The target is an acetoacetate decarboxylase family protein from an Anaerolineae bacterium.

Target sequence: MKAAPHSETQIAPPPWKLHGDGLVLLYRFSSSFVQTQGFVSPDMGQFLGGLGAIMLVDYQDSGVGSYHELLFIPGRFELAGKKAHSISKIYVSTQASLASGRANWGIPKEHAEFQRTFEGDTQQWRVSSGQRDIFRVSYTPGRVAFRVWTWPFFAPLIQHLDGQTFVTRITGHGVCKLARVDDLQVDPACFPDVAGIQPIGVIRASRFHITFPVPRLV

Starting minibinder: NREEFIEYLRREFGVEVILVDGEIRIPVPFDDENPADVENFERIFIYISDNGEGYDVSVFLSPR

The two are predicted to dock like this:
Amino acid sequence: MKAAPHSETQIAPPPWKLHGDGLVLLYRFSSSFVQTQGFVSPDMGQFLGGLGAIMLVDYQDSGVGSYHELLFIPGRFELAGKKAHSISKIYVSTQASLASGRANWGIPKEHAEFQRTFEGDTQQWRVSSGQRDIFRVSYTPGRVAFRVWTWPFFAPLIQHLDGQTFVTRITGHGVCKLARVDDLQVDPACFPDVAGIQPIGVIRASRFHITFPVPRLV
Amino acid sequence: NREEFIEYLRREFGVEVILVDGEIRIPVPFDDENPADVENFERIFIYISDNGEGYDVSVFLSPR
């Protein structure tokens, strides 16, 4: 019998307290972009607009240890009589995070490989599967740091997966710097092609702490 | 200087600014369904990034 590198039968239950650092790209996406390139499905309900985001996260600790994450939030959706943000496309670096995220919060995690590099003041991420690049970004944080408390940007989340609907109110805080994106490339078959879209904000977050609570099932 | 930084925040962005033992605390009303709130939060972050070097600044995003 071969031991699995990551056992999907072992779910780490909520709540999770996570900490790490990452990049947040803030957008306001058009309905046309979301419908044609946003990887949305009818199970997500009706797109309402609002604040959207891409996040690249290096979780240094979580309910399943360390992992990396790339996610896309198109904006808010109306589903099951509730209005909330939803994640439509998300990659994570470990099977433990994949299995637990799907089971605990209905977050539709897929697996990818992550490479993060630092050269001087510039930081880079490469997200890939096999030989295929999914997402690349190069960015440079500014010098001035300030703390942000109460991260309400994407709380609550509503997610539908495998016949269940989850509502999750995420809380958190962290240290922010503005950043500029130096280069960004996307494979549109794998992730929404935001390369030609101007973000409304680019934030390098560090020393952030997030709580993913026990969700509400609806 | 710090007094001018604080006064600009109050005047330009219409936010409260509270100084506690050298920490500049800025409660910012925020509803992401409100485009004006998103624009105001962006402008505040840019201002802090451009002018806040050397100050201890904390932003508290709060629902309306």

Every structure and binding effect described here is a computer prediction, with nothing measured in the lab.

Round 1 mutates the binder's D32→Y, and predicted binding is worse than at the start. This loop aspartate forms a salt bridge with the target's R76, hydrogen-bonds to H85 and rests against L51. Tyrosine instead lies against H85, A155 and P156 and hydrogen-bonds to the A155 backbone, which apparently does not repay the lost charge pair.

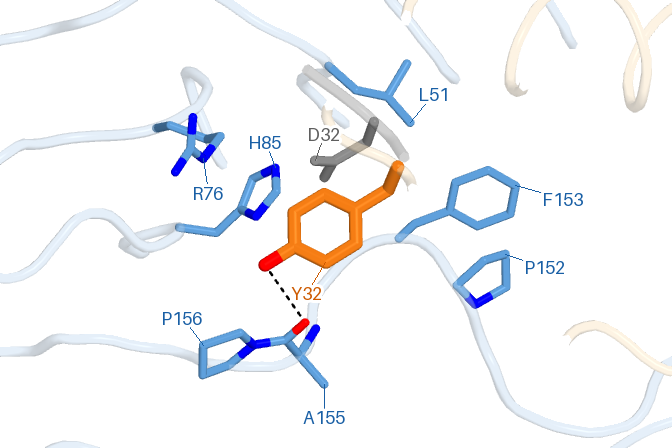
D32→Y near the target's L51, R76 and H85, with the old side chain gray, the new one orange and target residues blue. These views use one predicted model apiece and draw its polar contacts as dashes; the text counts only contacts that most of the models share.

Round 2 tries E33→L, and the binder is expected to stick far less tightly. E33, in the same loop, also forms a salt bridge with the target's R76. Leucine cannot, and may be too greasy for this charged spot. The variant has no reliable placement on the target.

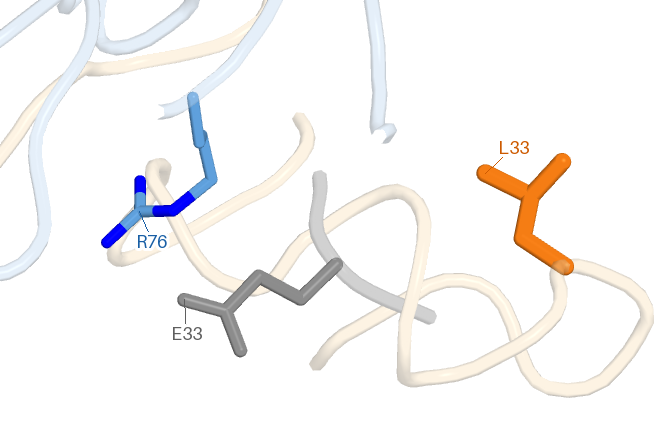
E33→L overlaid on the incumbent's pose, beside the target's R76.

Round 3 combines E42→D, S49→H and E53→H, which seem to hurt predicted binding badly. On the binder's second helix, E42 grazes the target's I200 and S49 sits against L178, while the loop residue E53 pairs with R143. Crowding or a lost salt bridge could be responsible, but no dependable complex emerges to check.

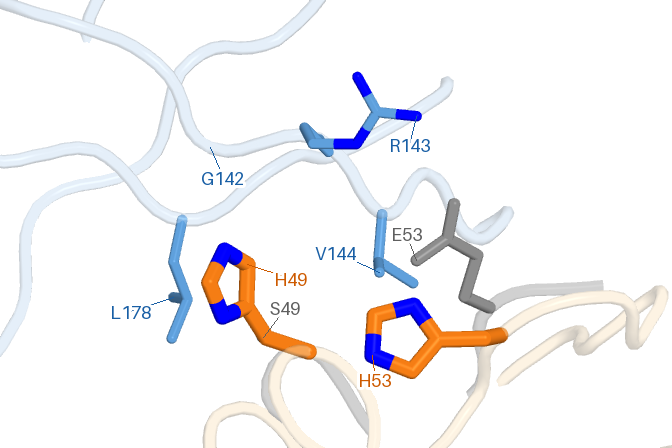
S49→H and E53→H overlaid on the incumbent's pose, near the target's R143, V144 and L178.

With E33→R in round 4, the modelled binder appears to bind less tightly. Arginine still touches the target's R76 but cannot form the salt bridge, and the binder's D32 loses contact with L51. It does less damage than leucine, perhaps because it remains long and polar.

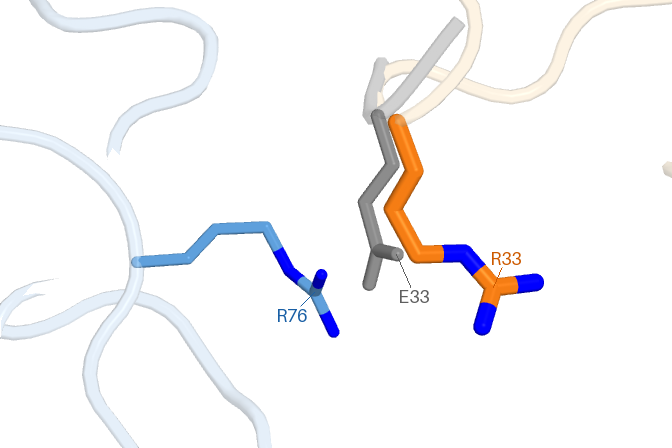
E33→R beside the target's R76.

Carrying D50→E in round 5, the binder is greatly improved in predicted binding and becomes the incumbent. Neither acid at this helix position makes steady contact with the target. Elsewhere, the binder's E42 settles against the target's I200 and its F41 leaves F153, shifts that hardly explain the gain. Glutamate generally suits helices better than aspartate, so the benefit may come from within the binder.

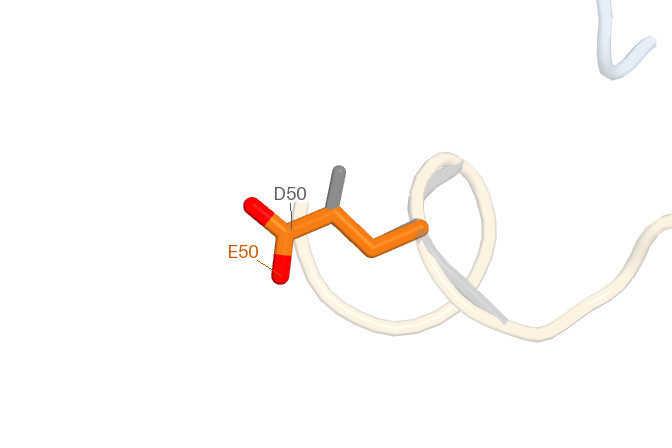
D50→E, with no target residue close enough to draw.

Round 6 brings E53→D, S58→E and L61→M, and computed binding is worse than the incumbent's. The shorter D53 touches the target's V144 but loses the R143 salt bridge. On the binder's third strand, which pairs with the target's backbone, position 58 switches its hydrogen bond from R147 to W149, and M61 keeps the V148 contact while adding P152. The binder's E23 and D56 also lose their salt bridges to R147, so weaker charge pairing is a plausible cause.

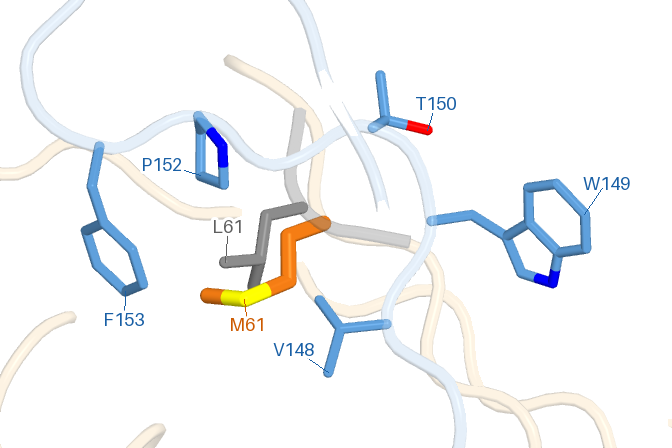
L61→M near the target's V148, W149 and P152.

Round 7's I48→Y, E53→W and S58→Y make the predicted grip much looser, leaving no convincing bound arrangement. In the incumbent, the helix residue I48 presses on the target's F146, E53 pairs with R143 and S58 hydrogen-bonds to R147. Large rings might crowd these sites, though the blame cannot be divided.

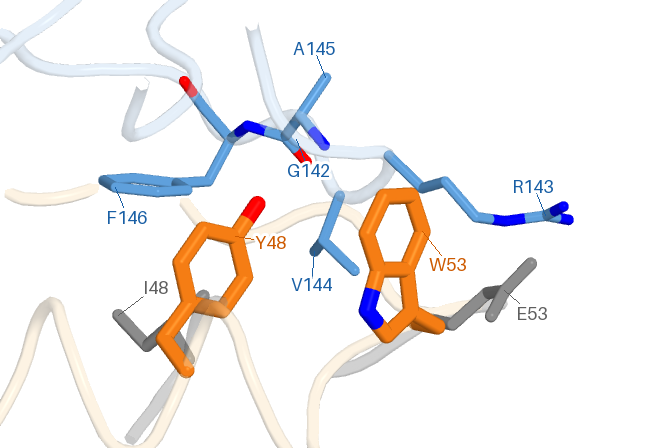
I48→Y and E53→W overlaid on the incumbent's pose, near the target's R143, V144 and F146.

Round 8 tests E42→R, which seems to matter little for predicted binding, so the incumbent stays. Both side chains lean on the target's I200. That contact probably uses their carbon stems, leaving the charge at the tip unimportant.

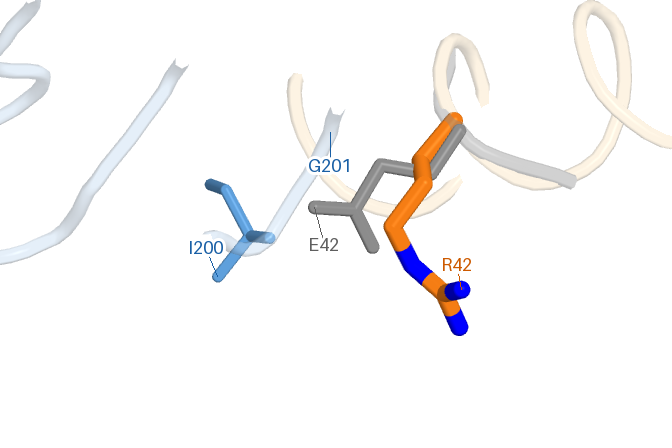
E42→R beside the target's I200 and G201.

With E53→Q, S58→G and L61→I in round 9, the binder is predicted to hold less tightly. Neutral Q53 loses the salt bridge to the target's R143, and G58 gives up the hydrogen bond to R147. I61 preserves the V148 contact and the backbone bond to W149 while adding F153, so the polar losses look the likelier cause. Glycine may also loosen the strand.

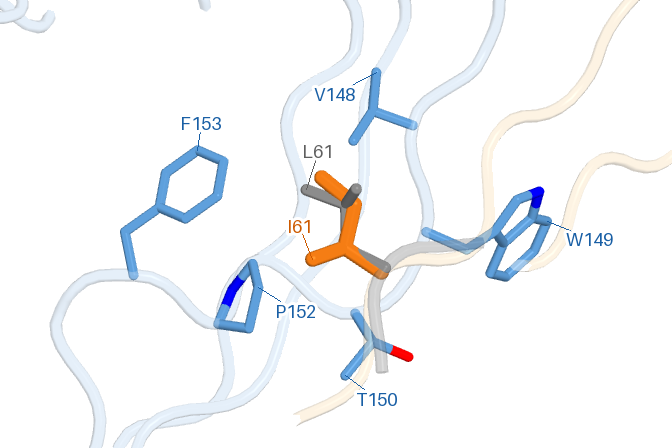
L61→I near the target's V148, W149 and F153.

Carrying E23→W, I48→S and L61→M in round 10, the binder is severely impaired in computed binding, and its position becomes uncertain. Tryptophan removes the second strand's salt bridge to the target's R147, and serine offers little to replace isoleucine against F146. Methionine at 61 still reached V148 in round 6, which casts more suspicion on the other mutations.

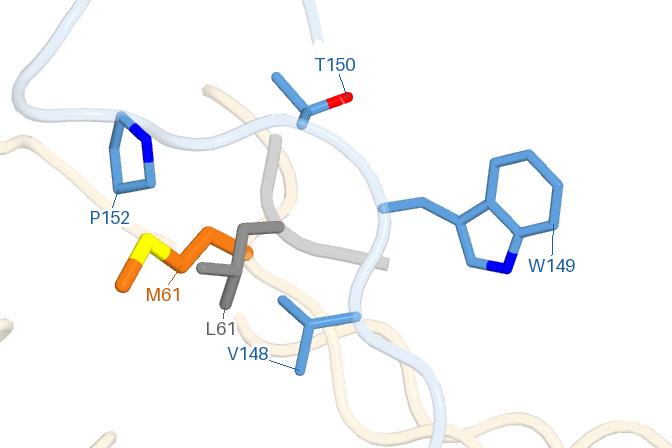
L61→M overlaid on the incumbent's pose, near the target's V148, W149 and P152.

Round 11 joins E42→R, S58→F and L61→F, and the prediction is about level with the incumbent, which stays. R42 adds a hydrogen bond to the target's I200 backbone. F58 trades its hydrogen bond for contact with R147 and W149, while F61 keeps its hold on V148 and W149 and adds P152 and T150. Meanwhile the binder's F45 loses V148 and its V59 loses F146, so gains and losses may cancel.

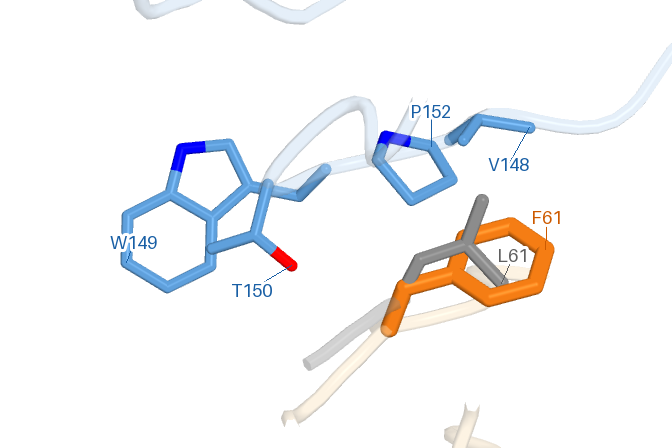
L61→F near the target's V148, W149, T150 and P152.

In round 12, E33→H, S49→R and L61→E leave the binder expected to stick far more weakly, without a trustworthy pose. The acid facing the target's R76 is gone, and charges replace the residues lying against L178 and V148. Those hydrophobic surfaces would be poor company for a charge.

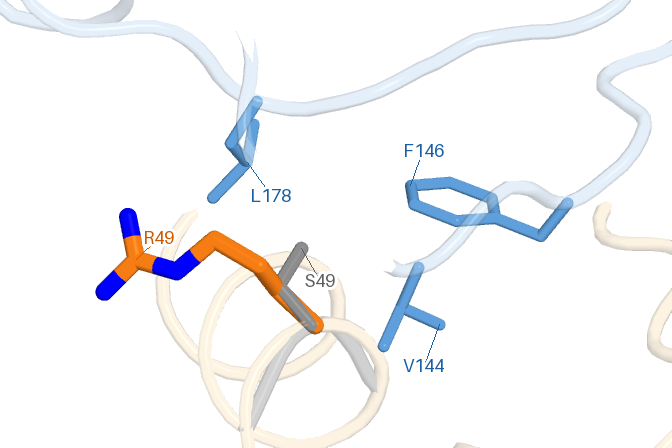
S49→R overlaid on the incumbent's pose, near the target's V144, F146 and L178.

Round 13's D32→Q, S49→W and D56→Y appear very harmful to modelled binding. They remove the acids that pair with the target's R76 (D32, in the loop) and R147 (D56, on the third strand), and put a bulky ring by L178. No clear binding mode survives to show which matters most.

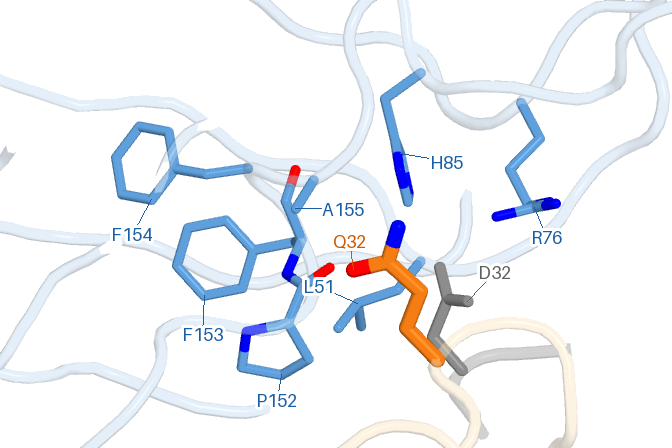
D32→Q overlaid on the incumbent's pose, near the target's L51, R76 and H85.

With F45→V, S49→L and D56→Y in round 14, predicted binding is far weaker. The helix residue F45 spans the target's F146, V148, L178 and I203, whereas valine makes no lasting contact. L49 reaches L178 and I203, but Y56 loses the R147 salt bridge. The whole binder shifts, with its D32 leaving the target's R76 for R169, which suggests that an anchor has gone.

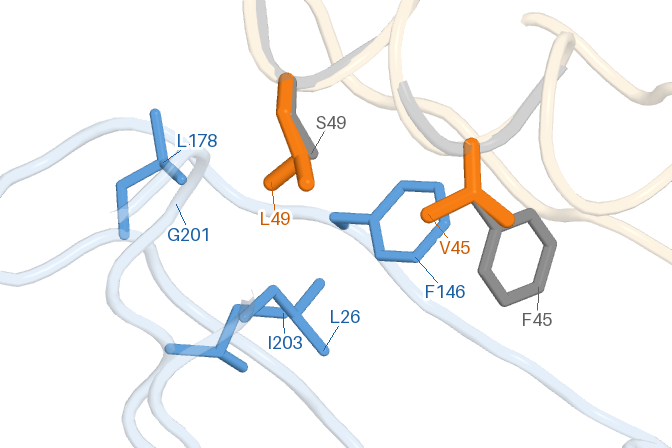
F45→V and S49→L near the target's F146, L178 and I203, with the old binder laid onto the new pose.

Carrying E33→R, F41→M and E42→R in round 15, the binder improves in predicted binding and takes over as incumbent. R33 touches the target's G50 and R76, despite trading a salt bridge for like charges at R76 and K83. On the helix, M41 only brushes L26, where phenylalanine made fuller contact, and R42 stays on I200. The binder's V38 gains the target's L51, and its L61 gains F154.

Alone, E33→R was harmful (before D50→E arrived) and E42→R was neutral, while F41→M has no test of its own. The group may let the binder seat itself better, but no single mutation can take the credit.

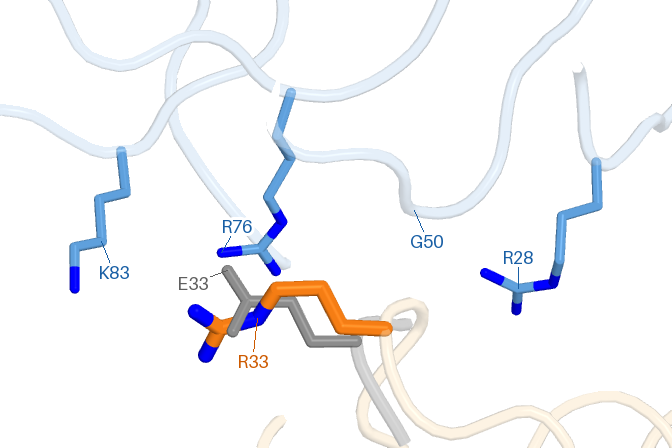
E33→R near the target's R28, G50, R76 and K83.

Round 16 makes P35→I, M41→E and F45→R on the second helix, and the computed result is far worse, with no settled docking position. P35 and M41 only skim the target's R28 and L26. Replacing F45 with a charge at the hydrophobic patch around the target's F146 is the strongest suspect, though it is not isolated.

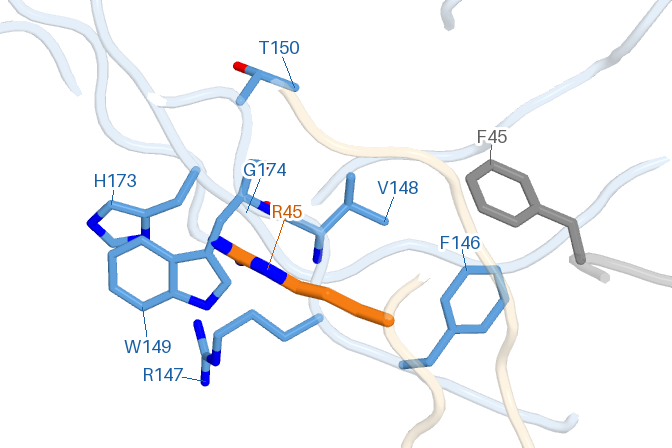
F45→R overlaid on the incumbent's pose, near the target's F146, V148 and W149.

Round 17's V38→D, G52→T and S62→F are predicted to loosen binding sharply. On the helix, D38 gains a salt bridge to the target's R28 and stays against I200, but loses L51. The loop's T52, like glycine, hardly reaches V144, and the strand's F62 adds only a glancing touch on F154. The contacts do not fully explain the drop; burying an acid or replacing a flexible glycine may contribute.

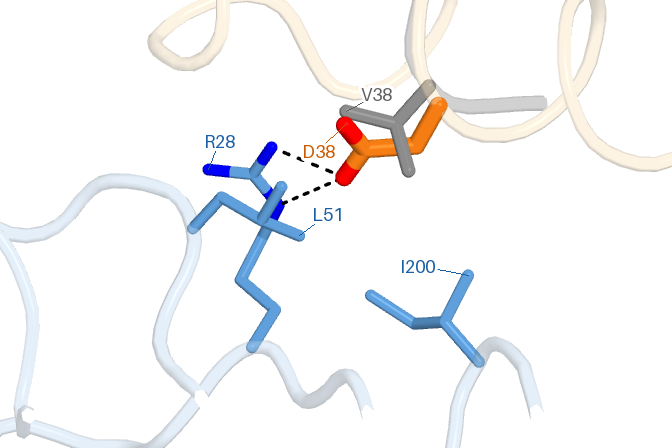
V38→D near the target's R28, L51 and I200.

The best design overall comes from round 15 and carries E33→R, F41→M, E42→R and D50→E. It is predicted to bind far better than the start, through a confidently modelled interface.

Final sequence: NREEFIEYLRREFGVEVILVDGEIRIPVPFDDRNPADVENMRRIFIYISENGEGYDVSVFLSPR

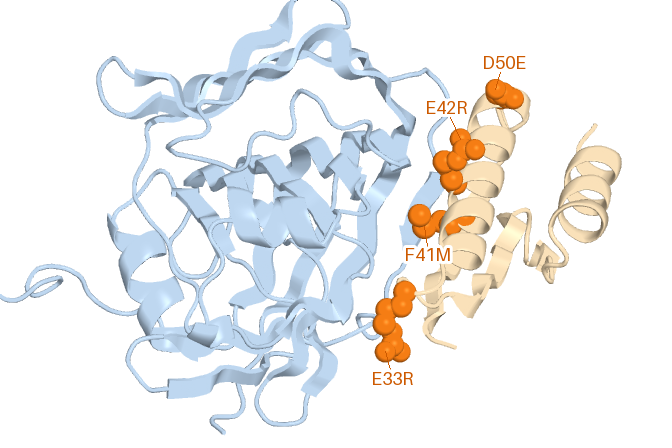
The final complex, with the target pale blue, the binder pale orange and side chains that differ from the start as orange spheres.

For this target, the predictions favor a binder strand whose V57, V59 and L61 backbone pairs with the target's R147 and W149, with a hydrophobic side chain at 61 to cover V148. Beside it, they favor a helix presenting a large aromatic at 45 to the target's F146, V148, L178 and I203, supported by hydrophobic residues at 38 and 48 and a small one at 49. Much of this rests on contacts and grouped mutations.

Around that core, the favored binder keeps acids facing the target's arginines: D32 at R76, E53 at R143 and probably E23 and D56 at R147. Position 42 accepts a long side chain of either charge, 33 seems to prefer a long polar one whose best charge depends on context, and 50 prefers glutamate to aspartate despite making no steady contact. The changes to avoid, by these predictions, are shrinking F45, putting charges against the hydrophobic patch and replacing those acids with rings or greasy side chains.